Biochemist: What surface does this antibody Fv cover on its target, an acyltransferase from Enterobacterales?

Target, possibly a single domain: EFLPNTRISNSAVVFARERLDVEDHVFIGHFSVLDATYGLRIGEGCQIGFFTGVFTHSSHAAIRLYGREYVNVPHKQAYFTAPVEIGRYCFIGAHATLLPGTRLGKGSVVSAYSLVQG

Starting binder: VH: QVQLVQSGAEVKKPGASVKVSCKASGYTFTDHRMNWVRQAPGQGLEWMGWILARFESTNYAQKVQGRVTMTADTSTSTAYMDLRSLRSDDTAVYYCARASGPIYSNKLGGLDVWGQGTTVTVSS VL: DIVMTQTPLSLSVTPGQPASISCKSSQSLLRDNGKNSLYWYLQKPGQPPQLLIYEGSNRASGVPDRFSGSGSGTDFTLKISRVEAEDVGIYYCMQNRYKKATFGQGTKVEIK

Structure prediction before any mutation:
Amino acid sequence: EFLPNTRISNSAVVFARERLDVEDHVFIGHFSVLDATYGLRIGEGCQIGFFTGVFTHSSHAAIRLYGREYVNVPHKQAYFTAPVEIGRYCFIGAHATLLPGTRLGKGSVVSAYSLVQG
Amino acid sequence: QVQLVQSGAEVKKPGASVKVSCKASGYTFTDHRMNWVRQAPGQGLEWMGWILARFESTNYAQKVQGRVTMTADTSTSTAYMDLRSLRSDDTAVYYCARASGPIYSNKLGGLDVWGQGTTVTVSS
Amino acid sequence: DIVMTQTPLSLSVTPGQPASISCKSSQSLLRDNGKNSLYWYLQKPGQPPQLLIYEGSNRASGVPDRFSGSGSGTDFTLKISRVEAEDVGIYYCMQNRYKKATFGQGTKVEIK
Repeated sequence: EFLPNTRISNSAVVFARERLDVEDHVFIGHFSVLDATYGLRIGEGCQIGFFTGVFTHSSHAAIRLYGREYVNVPHKQAYFTAPVEIGRYCFIGAHATLLPGTRLGKGSVVSAYSLVQG
Repeated sequence: QVQLVQSGAEVKKPGASVKVSCKASGYTFTDHRMNWVRQAPGQGLEWMGWILARFESTNYAQKVQGRVTMTADTSTSTAYMDLRSLRSDDTAVYYCARASGPIYSNKLGGLDVWGQGTTVTVSS
Repeated sequence: DIVMTQTPLSLSVTPGQPASISCKSSQSLLRDNGKNSLYWYLQKPGQPPQLLIYEGSNRASGVPDRFSGSGSGTDFTLKISRVEAEDVGIYYCMQNRYKKATFGQGTKVEIK
């Protein structure tokens, strides 16, 4: 359940919706993944592009770090959990990936295909 | 023992400003929204807005939008409500109240702890 | 803004008798998780409000079981099974479904 001027695509996937705090006037594009398992907050006026990943636990980070070797690493080094916080009026480009613990200050711009950590 | 302790009574003239403080103790101040609610003499409760200190996020009631600023000092666990351009109909008791919904929650929750109230009188 | 309408605005009740207060919202307060964003408060004379009922039907800590909340969507009821002298005050319903709150007008409950 989202505020009246927030638009989340029907093709977006949300994990742990009870821990997702989204302000109003937010747009989240098609085929994006919002993993709120360990806490996700998205500030007012953010635009999140198509095919983005916002992850609060480490399996997503391991995929980005290990690539094709992911299935061959039995105990992954990048396995961790942390909330993600996206400040007001941020723009997240298509295919961007935000890793656990990402904190974006207000007005941040994340380029398409970027991997963001911290 | 969750407590909210507010600053003392204020008397102001029309056109002035007032800043009411609310010091929180007994919980993690940055994990809950702090609401401000006022009550004019003989009238009901009127919600003014809230602040979530961790993110400097605010949400104001339309009636006071443009005249109110809510701030917080996380080092002292103190919330502030600053109301400008006072009019006689701003005469009220002003309460701070904690929302029970924690940080990273899709709901605010109820106002489970209230301050004692601060009387603000606006008269010429 | 979601408008909250309480009825009645005033009740005079003989001690030991039941009381019932209605609260109606201009929009549904039922969230997609099945919970209502509806709360009841009591303001005793000379005191700040105190939370009685959260999410439509759950008693807050320390609230006697003679208080019960019911309803869903747009229609809610607070019932006091046996009114006691300490229950005197003004009862308010409140909603905050879309992260902005609005209160009902209040219902004053007095003992006859």

Structural biologist: A patch of strands and loops, with acidic E1, E18, D21, E23 and E85, basic R17 and R41, and nonpolar L3, L40 and P83. Binder residues are marked HC or LC for heavy or light chain, each numbered sequentially. All structures and binding effects here are computed, not measured.

Biochemist: Round one tries HC F55→Y, Y104→F and N106→S. HC F55 rests on target R41 and E85. HC Y104 covers target G39, L40, R41, P83 and E85, hydrogen-bonding to the last, and HC N106 bonds to the target backbone at R17 and E18. Is this bad news for binding?

Structural biologist: No, predicted binding rises, and all three stay. HC Y55 now supplies the hydrogen bond to target E85, while HC F104 keeps the packing. HC S106 holds target E18 but releases R17, and HC R33 gains a salt bridge to target E23. The hydroxyl may be better placed at HC 55, though no mutation is isolated.

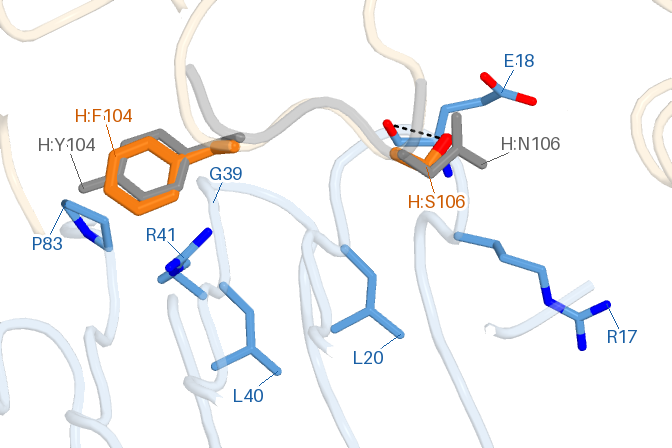
HC Y104→F and N106→S near target R17, E18, L40 and R41, with old side chains gray, new ones orange and target residues blue. In every panel, a dashed line is a polar contact in that particular model; the text counts only contacts that most of the models share.

Biochemist: Next come HC R54→Y and Y55→E. The arginine pairs with target E85, near R103, and the tyrosine also holds E85. Better or worse than the running best?

Structural biologist: Far worse in the prediction, with no reliable pose. Removing a salt bridge and putting an acid beside target E85 probably turns attraction into repulsion.

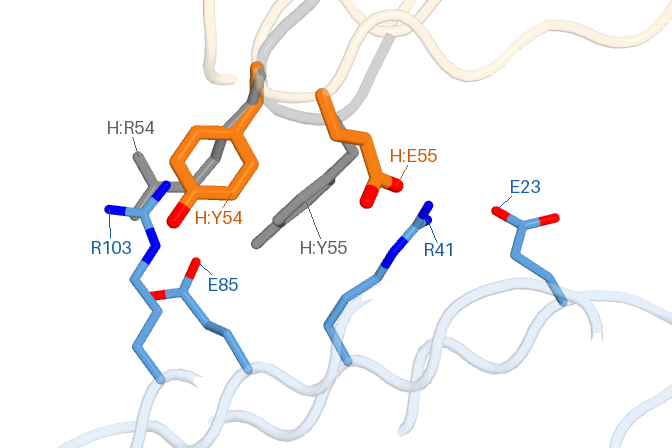
HC R54→Y and Y55→E laid onto the earlier pose, near target R41, E85 and R103.

Biochemist: HC E56 grazes target R88, and LC N33 hydrogen-bonds to target E18. Do HC E56→D and LC N33→Y weaken or strengthen binding?

Structural biologist: They strengthen predicted binding and are carried forward. HC D56 still only grazes, while LC Y33 lies against target R17 and bonds to its backbone. Aromatic rings suit arginine's flat face, which may help.

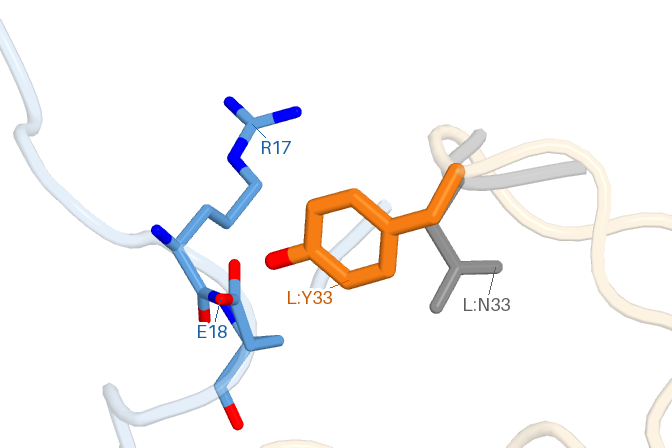
LC N33→Y beside target R17 and E18.

Biochemist: Does binding survive HC F104→Y with LC Y33→N? The phenylalanine covers the patch around target L40, and the tyrosine leans on target R17.

Structural biologist: No, modelled binding drops sharply, with no dependable pose. Both residues were present at the start, so the contacts don't readily explain it. Perhaps tyrosines at HC 55 and 104 compete for target E85.

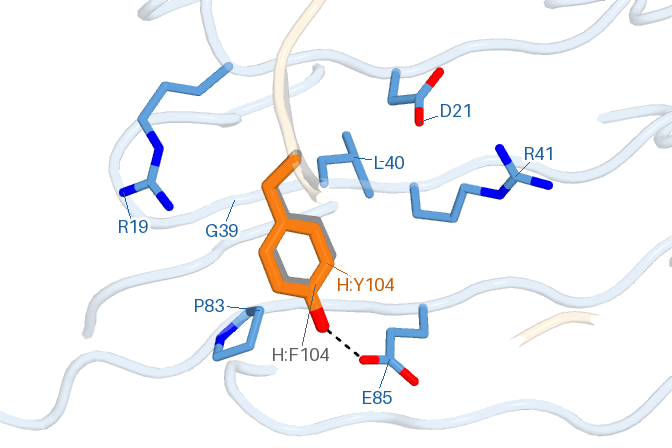
HC F104→Y among target G39, L40, R41, P83 and E85.

Biochemist: Tell me whether HC R54→S, HC S57→W and LC R97→L affect binding. The arginines pair with target E85 and E1 respectively, and the serine brushes target E23 and R41.

Structural biologist: They seem to: predicted binding weakens greatly, and the placement is uncertain. Two salt-bridging residues go, and tryptophan may crowd the serine's spot.

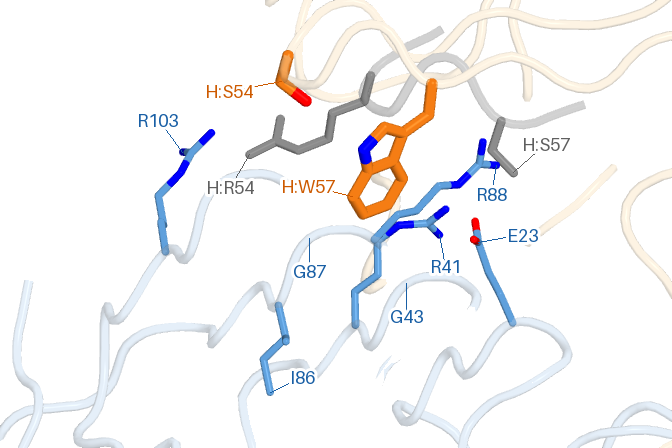
HC S57→W and R54→S near target E23, R41, R88 and R103.

Biochemist: Are HC F104→D and LC R31→Y bad news? The ring sits on the target L40 patch, while the arginine hardly reaches target E1.

Structural biologist: Yes, computed binding suffers badly, and no clear pose emerges. I suspect the aspartate, which gives up broad packing and brings negative charge near target E85.

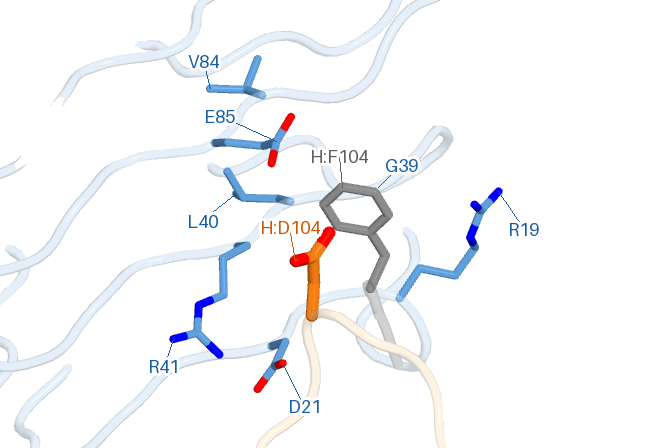
HC F104→D laid onto the earlier pose, near target D21, L40, R41 and E85.

Biochemist: Now HC K107→H and LC K99→R. HC K107 has no lasting contact. LC K99 touches target L3, pairs with D21 and E23, and bonds to the V22 backbone. Better or worse?

Structural biologist: Better, as modelled, so both join the running best. LC R99 keeps target L3 and both salt bridges, though it loses the V22 bond and nears positive R41. Its broad charged group may span the two acids well, but HC H107, still without steady contact, could contribute indirectly.

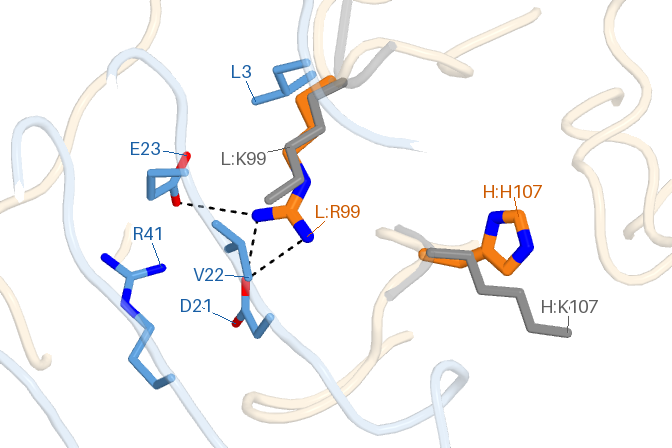
LC K99→R and HC K107→H, with target L3, D21, V22, E23 and R41.

Biochemist: Do HC Y55→F and LC R99→Y weaken or strengthen binding? The tyrosine bonds to target E85, and the arginine bridges target D21 and E23.

Structural biologist: They weaken it greatly in the prediction, leaving no trustworthy pose. Losing the hydroxyl and the charge probably loosens the hold on all three acids.

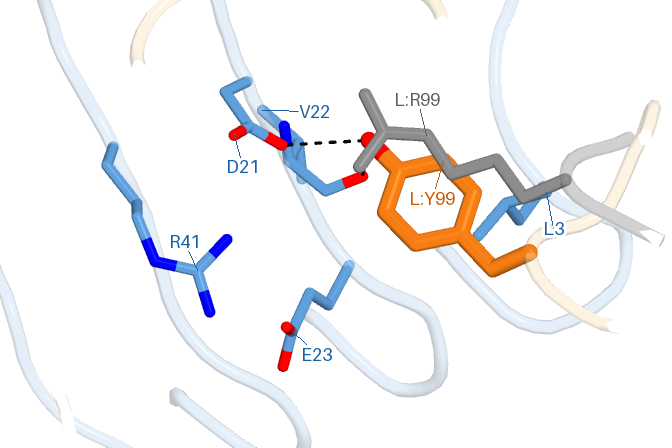
LC R99→Y near target L3, D21, E23 and R41.

Biochemist: Does binding survive HC Y55→R with LC D32→E? The tyrosine lies on target R41 and bonds to E85. The aspartate pairs with target R17 and bonds to the E1 backbone.

Structural biologist: No, predicted binding falls steeply, without a settled pose. Arginine could pair with target E85, but would replace a ring against R41 with a like charge. The longer LC acid may also fit poorly.

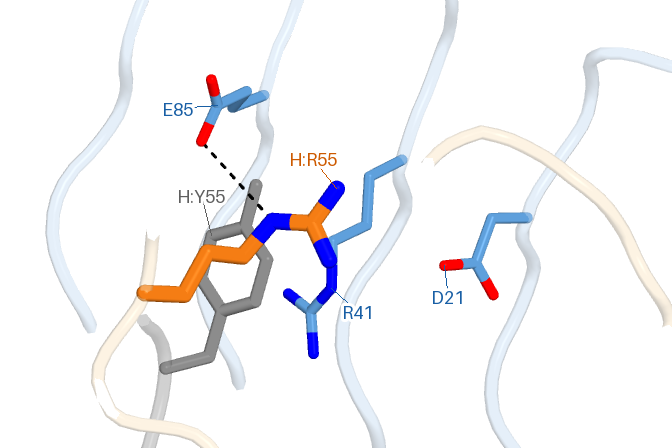
HC Y55→R near target D21, R41 and E85.

Biochemist: Does HC Y55→R affect binding when combined with LC R97→H? That changes the same ring on target R41, plus a salt bridge to target E1.

Structural biologist: It seems to: the pair is predicted to bind far worse, again without a firm pose. HC R55 is the common suspect, though mostly neutral histidine would probably also weaken the bridge.

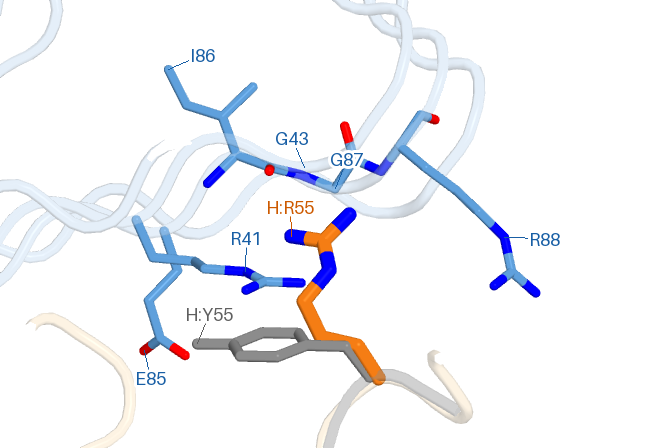
HC Y55→R laid onto the earlier pose, near target R41, E85 and R88.

Biochemist: What about HC Y55→K and S57→Y? The tyrosine holds target R41 and E85, and the serine skims target E23, R41 and R88. Bad news?

Structural biologist: Yes, expected binding suffers heavily, and the pose is unresolved. Lysine may repel target R41, and added bulk at HC 57 is again suspect.

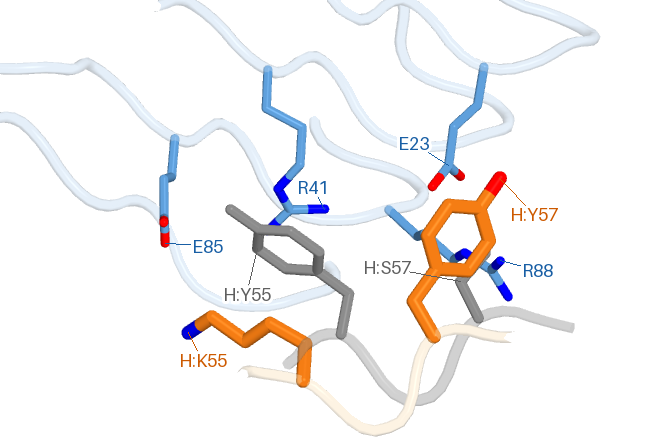
HC S57→Y and Y55→K near target E23, R41, E85 and R88.

Biochemist: HC G101 makes no steady target contact. Does HC G101→R leave binding better or worse than the running best?

Structural biologist: Better by prediction, and it stays. The arginine makes no steady contact either, but HC F104 gains a backbone hydrogen bond to target D21. Replacing flexible glycine may reshape the loop.

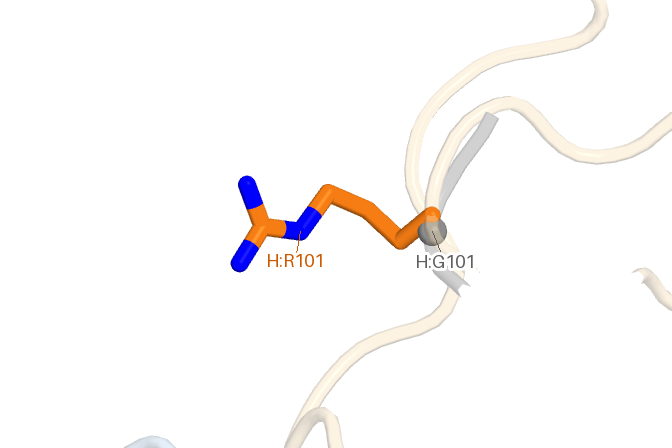
HC G101→R, with no target residue close enough to draw.

Biochemist: Take HC R33→Y, Y55→F, I103→L and F104→W. HC R33 pairs with target D21 and E23, and HC Y55 bonds to target E85 and R88. HC I103 brushes target D21, and HC F104 bonds to it while covering the L40 patch. Weaker or stronger?

Structural biologist: Much weaker in the model. HC Y33 trades salt bridges for hydrogen bonds to target D21 and R41. HC F55 and W104 keep their packing but lose their hydrogen bonds, and HC L103 still brushes target D21. HC S57 gains bonds to target E23 and R41, but LC R99 releases E23 and HC D56 releases R88. The lost charge pairing probably outweighs the gains.

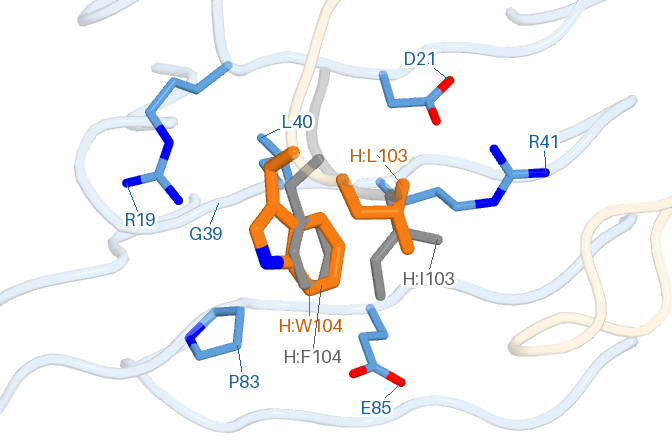
HC F104→W and I103→L near target R19, D21, L40, R41 and E85.

Biochemist: Does binding survive HC P102→G and I103→L with LC D32→S and Y33→N? HC P102 has no steady contact, and HC I103 grazes target D21. LC D32 holds target E1 and R17, and LC Y33 rests on R17.

Structural biologist: Yes, and predicted binding improves, so all four stay. LC S32 hydrogen-bonds to target E1 and LC N33 to E18, both leaving R17. HC G102 has no steady contact, HC L103 brushes target R19, and HC F104 loses its D21 bond. Removing an acid beside target E1 may help, but the credit can't be divided.

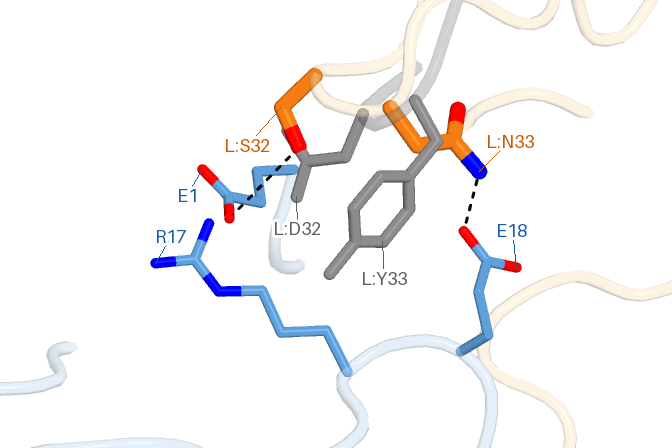
LC D32→S and Y33→N beside target E1, R17 and E18.

Biochemist: Which design is best overall?

Structural biologist: That one, with a confidently modelled interface and far better predicted binding than the start: VH: QVQLVQSGAEVKKPGASVKVSCKASGYTFTDHRMNWVRQAPGQGLEWMGWILARYDSTNYAQKVQGRVTMTADTSTSTAYMDLRSLRSDDTAVYYCARASRGLFSSHLGGLDVWGQGTTVTVSS VL: DIVMTQTPLSLSVTPGQPASISCKSSQSLLRSNGKNSLYWYLQKPGQPPQLLIYEGSNRASGVPDRFSGSGSGTDFTLKISRVEAEDVGIYYCMQNRYRKATFGQGTKVEIK

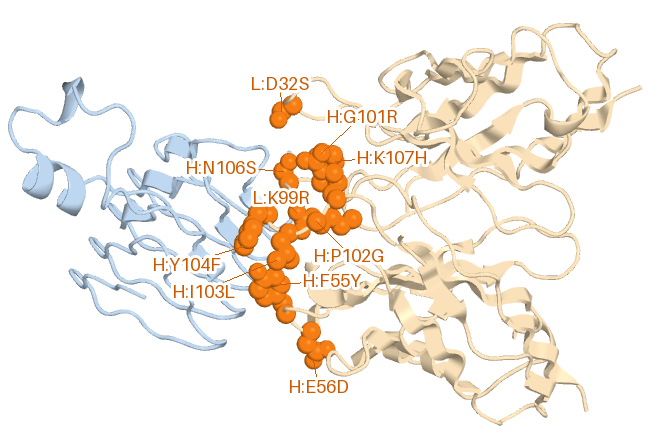
The final complex, target pale blue and binder pale orange, with side chains that differ from the start as orange spheres.

Biochemist: So what does this target want?

Structural biologist: The predictions favor positive charges facing its acids: HC R33 and LC R99 at target D21 and E23, and HC R54 at target E85. They favor phenylalanine at HC 104 over the target L40 patch, and tyrosine at HC 55, lying on target R41 and bonding to E85. Small neutral polar residues at HC 106, LC 32 and LC 33 suit target E1 and E18, while LC Y98 and R99 cover target L3.

They argue against charge at HC 55, an acid at HC 104, bulk at HC 57, and removing the salt-bridging arginines. Each warning comes from combined mutations, so treat it as an inference.